# A Helical Minibinder on a Putative Acetyltransferase

The surface covered by this binder spans a helical face of mixed polar and nonpolar side chains, several neighbouring strands, and a loop in which acidic residues precede hydrophobic ones. It belongs to a putative acetyltransferase from Pseudomonadota. All structures and binding outcomes described here are computed, and none has been measured.

Target sequence: MIQIRNEIRPIRNEDTETLVAIWLEASQFAHSFLGQERLQLQSEQVRDIYLKQAENWVILENGQPAGFIGLMDQFIGGLFIDTKIHGKGLGRQLLDHALELKKTLSLEVYALNTQAHSFYLRNGFTETARDPQDGEGLPFEVIHMSRDL

Starting design, a minibinder of 92 residues: MSLEEKVIIVKKRRMEELEKLMKELEKKAEENKGKTEKKQEIVDNSVELIRLIRKLAEKTYSNGVVPSEMFTNLYKFYVWFLKKLIRELEED

Each trial makes one replacement in the binder and is compared with the running best, initially the starting design. A replacement is carried forward only if it improves the prediction.

## The third helix

In trial 1, Glu69 to Asp looks neutral in the prediction. Glu69 has no steady partner, and the shorter aspartate only grazes target Gln42. The binder shifts on the surface without benefit.

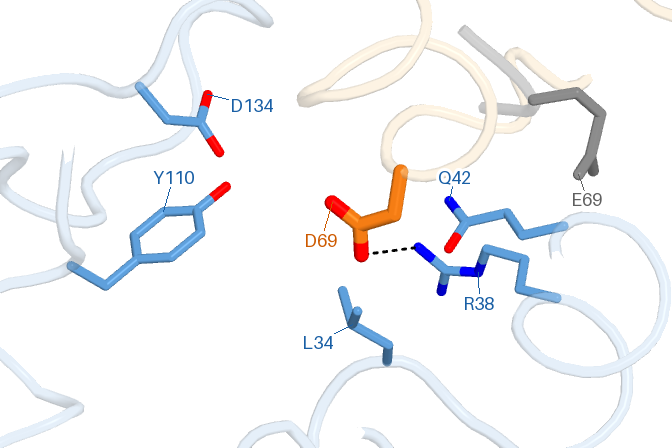
Glu69 to Asp near target Gln42 and Tyr110, with the old side chain in gray, the new one in orange and target residues in blue. Throughout, dashed lines are the polar contacts of just the one model drawn; the discussion ignores those that don't recur across predictions.

In trial 2, the model says Thr72 to Asp leaves the interface about as strong. A hydrogen bond to target Tyr110 is lost, and the new carboxylate lies near the like charge of target Glu108. Both changes seem unfavorable, so the contacts do not explain the tolerance.

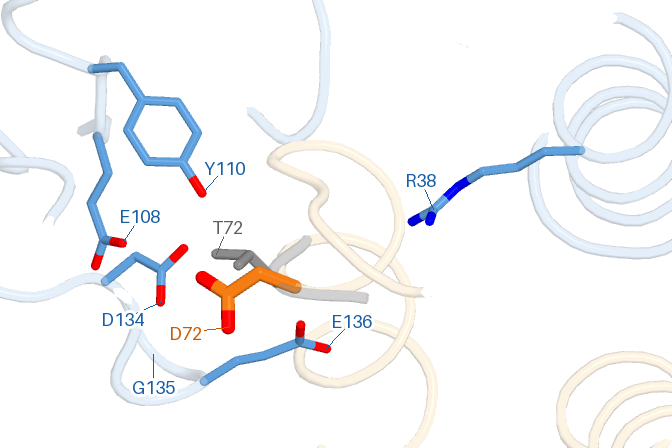
Thr72 to Asp, with target Glu108 and Tyr110.

For Phe81 to Leu, trial 3 computes much tighter binding, and this variant becomes the running best. Both side chains rest against target Gln53, which now also forms a hydrogen bond with binder Asn45. The smaller leucine may give that glutamine room to settle.

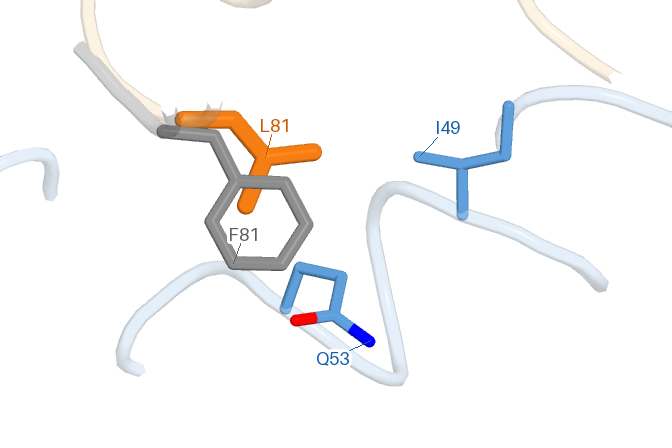
Phe81 to Leu beside target Ile49 and Gln53.

In trial 4, Phe77 to His is predicted to be a step backward. Phenylalanine fills a pocket lined by target Ile49, Tyr50, Gln53, Ala54 and Met72. In a shifted pose, histidine keeps only Met72 of these and hydrogen bonds to target Asp73, apparently a poor exchange for broad nonpolar contact.

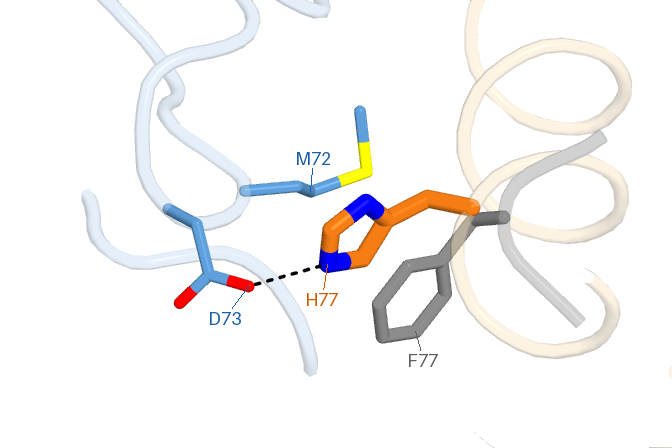
Phe77 to His, with target Met72 and Asp73.

## Around the loop into the third helix

According to the model, Val65 to Leu in trial 5 leaves binding intact. The valine, in a binder loop, touches target Glu136, whereas leucine finds no lasting partner. That contact seems to contribute little.

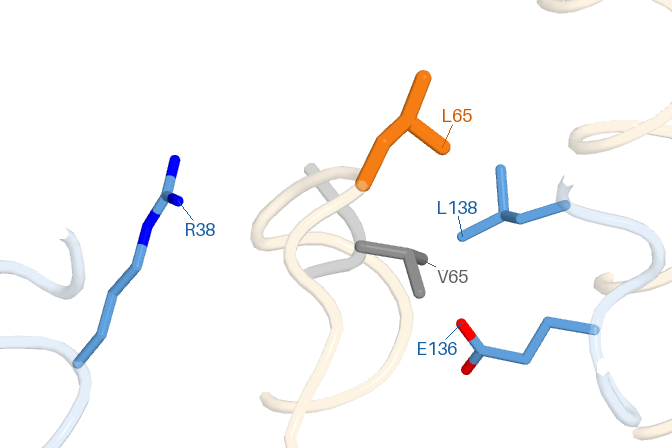
Val65 to Leu near target Arg38, Glu136 and Leu138.

For Phe71 to Asp, trial 6 computes far tighter binding, and Asp71 joins Leu81 in the running best. Phe71 touches the target in the starting design but has no steady contact in the Leu81 variant. Aspartate forms a salt bridge with target Arg38 and a hydrogen bond with target Gln42, suggesting that this polar patch suits a carboxylate. The pose also shifts, bringing binder Val66 against target Phe140 and binder Glu69 into a hydrogen bond with target Asn113.

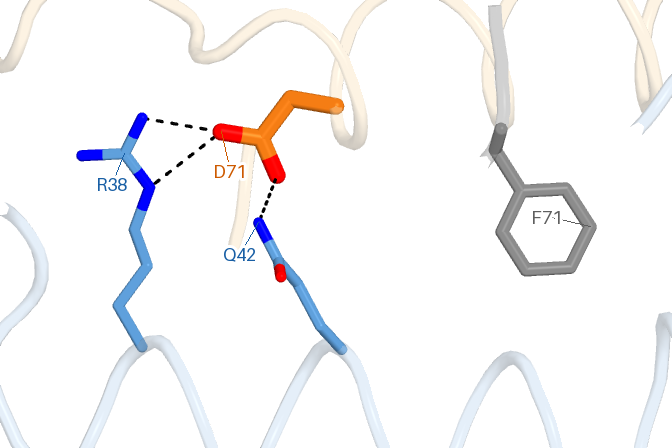
Phe71 to Asp, with target Arg38 and Gln42.

In trial 7, Ser68 to Gln looks like a large setback in the prediction. The loop serine lies against target Leu34 and hydrogen bonds to target Gln42. Glutamine loses both contacts and merely brushes target Arg38 as the binder moves. It is probably too long to bond from so close to the surface.

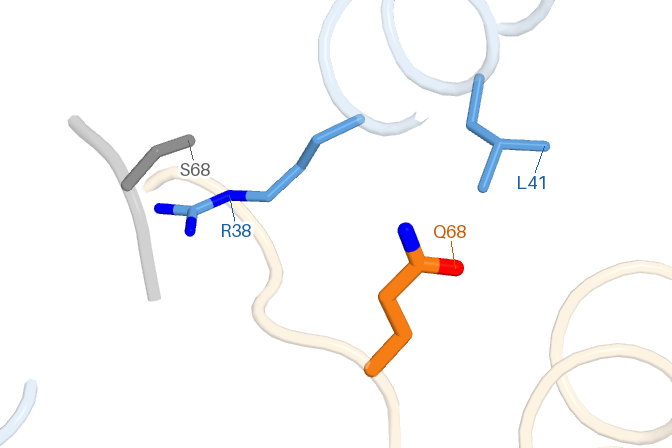
Ser68 to Gln near target Arg38 and Leu41.

In trial 8, the model says Asp71 to Glu preserves the strength of the interface. Glutamate keeps the salt bridge to target Arg38 and the hydrogen bond to target Gln42, although binder Ser68 and Thr72 lose their hydrogen bonds to the target. Charge appears to matter more than length, and Asp71 stays.

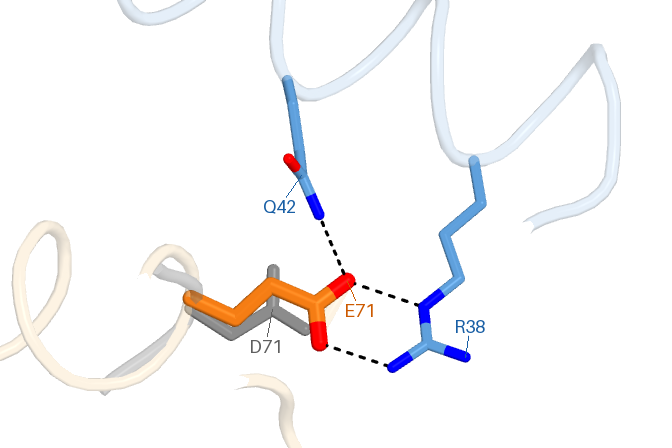
Asp71 to Glu beside target Arg38 and Gln42.

## The acidic loop and the surroundings of target Gln53

For Arg13 to Lys, trial 9 computes essentially unaltered binding. The arginine, on the first helix, scarcely reaches target Glu136, and lysine makes no steady contact. There is apparently little to lose.

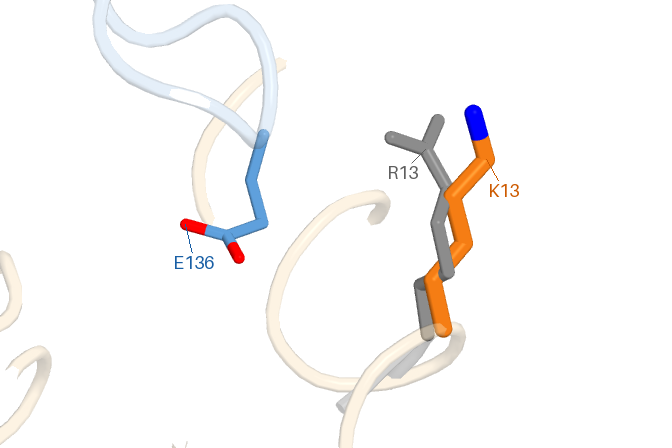
Arg13 to Lys, with target Glu136.

In trial 10, Leu81 to His is predicted to be an even exchange. Histidine stays against target Gln53 and adds a hydrogen bond to it, but binder Asn45 loses its own bond to that residue, as does binder Trp80 to target Asp73. Gains and losses may cancel, and Leu81 remains.

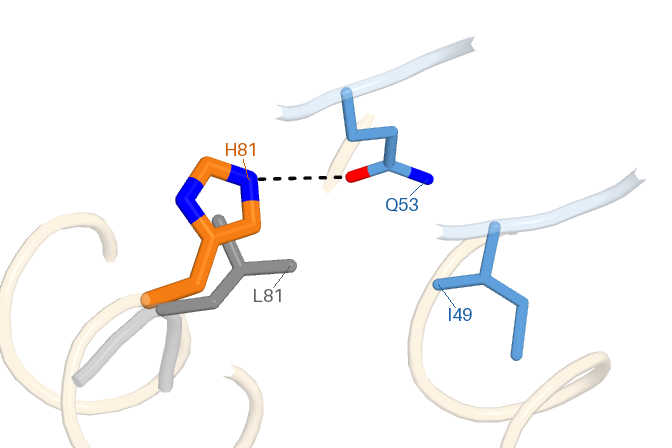
Leu81 to His near target Ile49 and Gln53.

In trial 11, the model says Tyr75 to Arg weakens the interface. Tyrosine only skims target Glu136, while arginine lies against it without forming a salt bridge. The contacts do not account for the loss, but a nearby opposite charge clearly guarantees no gain.

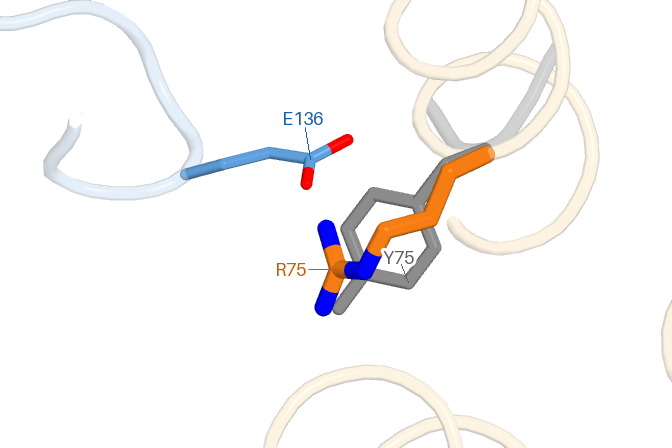
Tyr75 to Arg beside target Glu136.

## The target's helical face

For Leu52 to Arg, trial 12 computes about the same binding. On the second helix, arginine keeps leucine's contact with target Ile49 and adds a salt bridge to target Asp48. Contacts lost by binder Leu56 and Thr60 may offset this, as may the cost of taking water away from the charges.

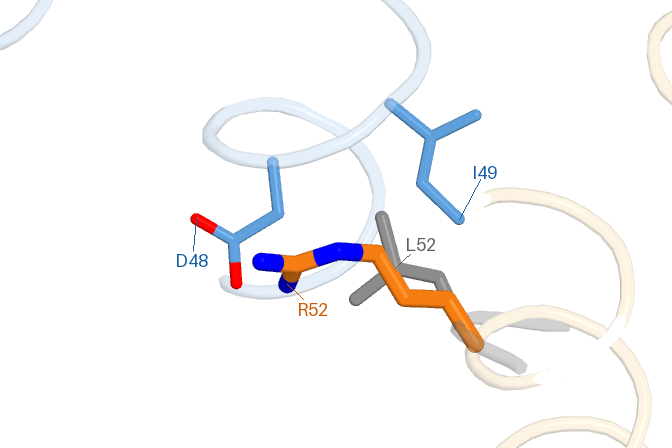
Leu52 to Arg, with target Asp48 and Ile49.

In trial 13, Leu74 to Met looks level with the running best in the prediction. Both side chains lean on target Gln45, and methionine also reaches target Tyr50. The site seems to accept either of these similarly sized nonpolar residues.

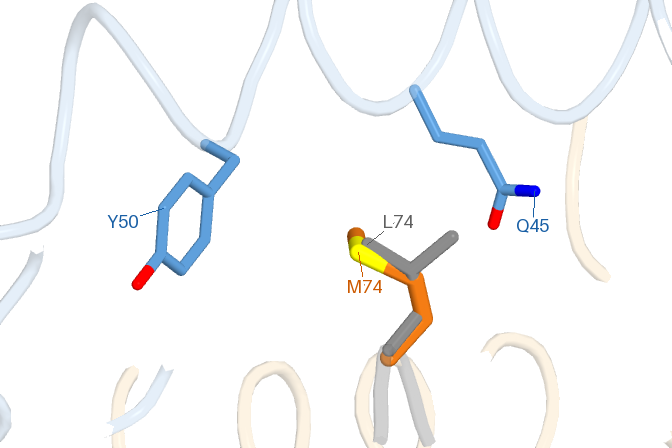
Leu74 to Met near target Gln45 and Tyr50.

According to the model, Phe77 to Tyr in trial 14 greatly weakens the interface. Tyrosine keeps most of the pocket contacts and hydrogen bonds to the backbone of target Ala54, but loses target Ile49. Taken with histidine, this suggests that the pocket accommodates polar rings poorly, even when they find a bonding partner.

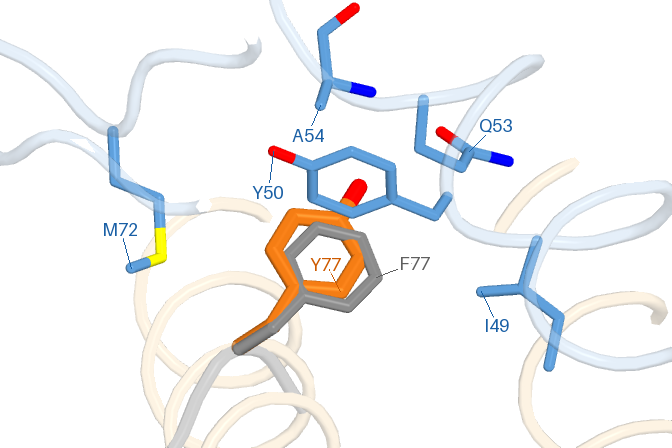
Phe77 to Tyr among target Ile49, Tyr50, Gln53, Ala54 and Met72.

For Met70 to Gly, trial 15 computes little change in binding. Methionine sits against target Trp23 and Gln42, whereas glycine hardly meets the latter. New contacts from binder Leu49 and Leu74 might compensate for the missing side chain.

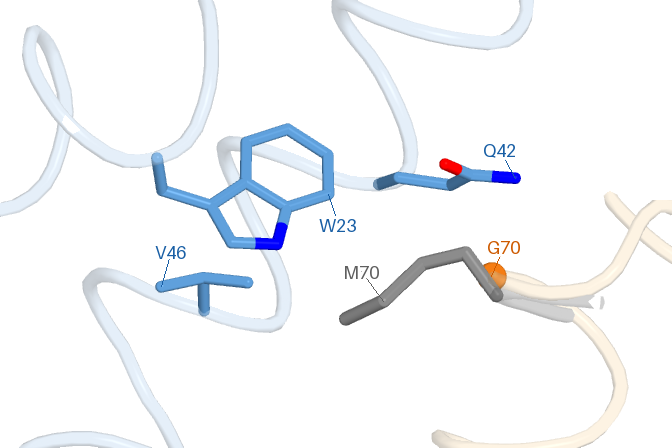
Met70 to Gly, with target Trp23, Gln42 and Val46.

In trial 16, Tyr78 to Met is predicted to lose ground. Tyrosine hydrogen bonds to target Gln45 and presses against target Ile49, while methionine makes only glancing contact with each. A rigid ring with a polar tip seems well matched to this mixed surface.

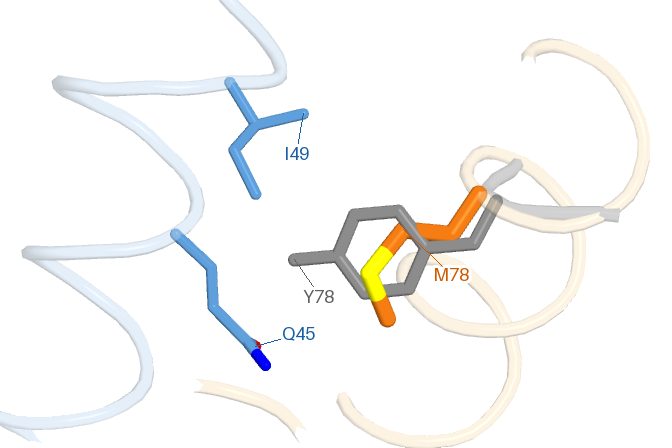
Tyr78 to Met beside target Gln45 and Ile49.

In trial 17, the model says Leu56 to Tyr strengthens the interface, and the replacement is kept. Leucine touches target Glu44 and Gln45. Tyrosine retains both, extends to target Leu41 and Ile49, and hydrogen bonds to target Asp48. This wider coverage plausibly explains the gain, perhaps helped by a new salt bridge between binder Arg14 and target Asp134.

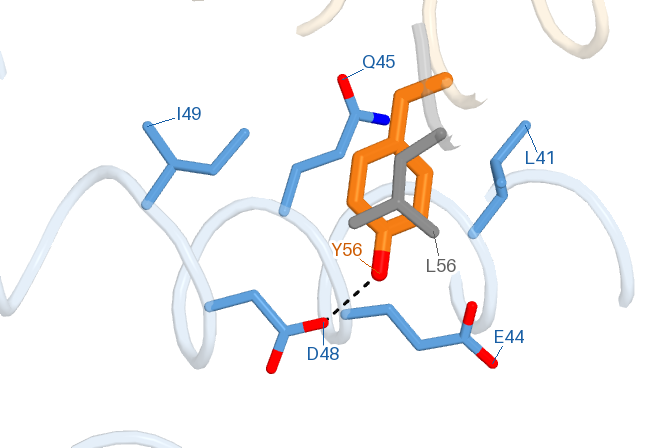
Leu56 to Tyr, with target Leu41, Glu44, Gln45, Asp48 and Ile49.

## The interface as a whole

The best design of the series combines Phe81 to Leu, Phe71 to Asp and Leu56 to Tyr. It is predicted to bind far better than the starting design, and its interface is modelled with confidence.

Final design: MSLEEKVIIVKKRRMEELEKLMKELEKKAEENKGKTEKKQEIVDNSVELIRLIRKYAEKTYSNGVVPSEMDTNLYKFYVWLLKKLIRELEED

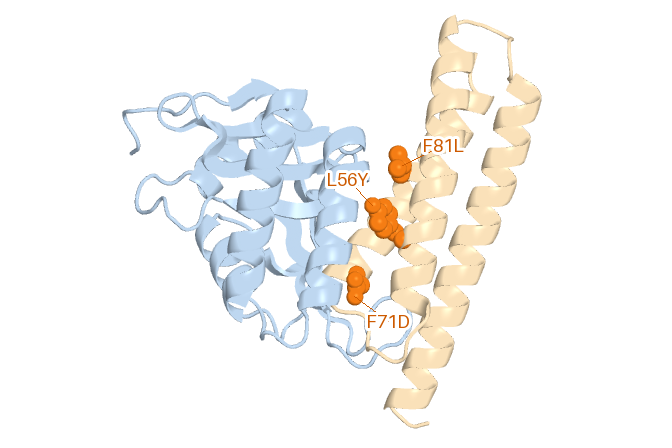
The final complex, with the target in pale blue, the binder in pale orange and the side chains that differ from the start as orange spheres.

The predictions favor a binder whose third helix places Phe77 in the pocket between target Ile49 and Met72, Tyr78 against target Gln45, and either aspartate or glutamate at position 71, facing target Arg38 and Gln42. At binder position 81 they prefer something smaller than phenylalanine, with leucine and histidine about equal. They also favor a short hydrogen bonding side chain in the loop, Ser68, and a broad ring with a hydroxyl on the second helix, Tyr56.

Binder positions 13, 52, 65, 69, 70, 72 and 74 each tolerate the one alternative tried. The choices to avoid in the binder are histidine or tyrosine at 77, glutamine at 68, arginine at 75 and methionine at 78. In these predictions an added hydrogen bond or salt bridge is not enough by itself, and seems to help only when the whole side chain suits its site.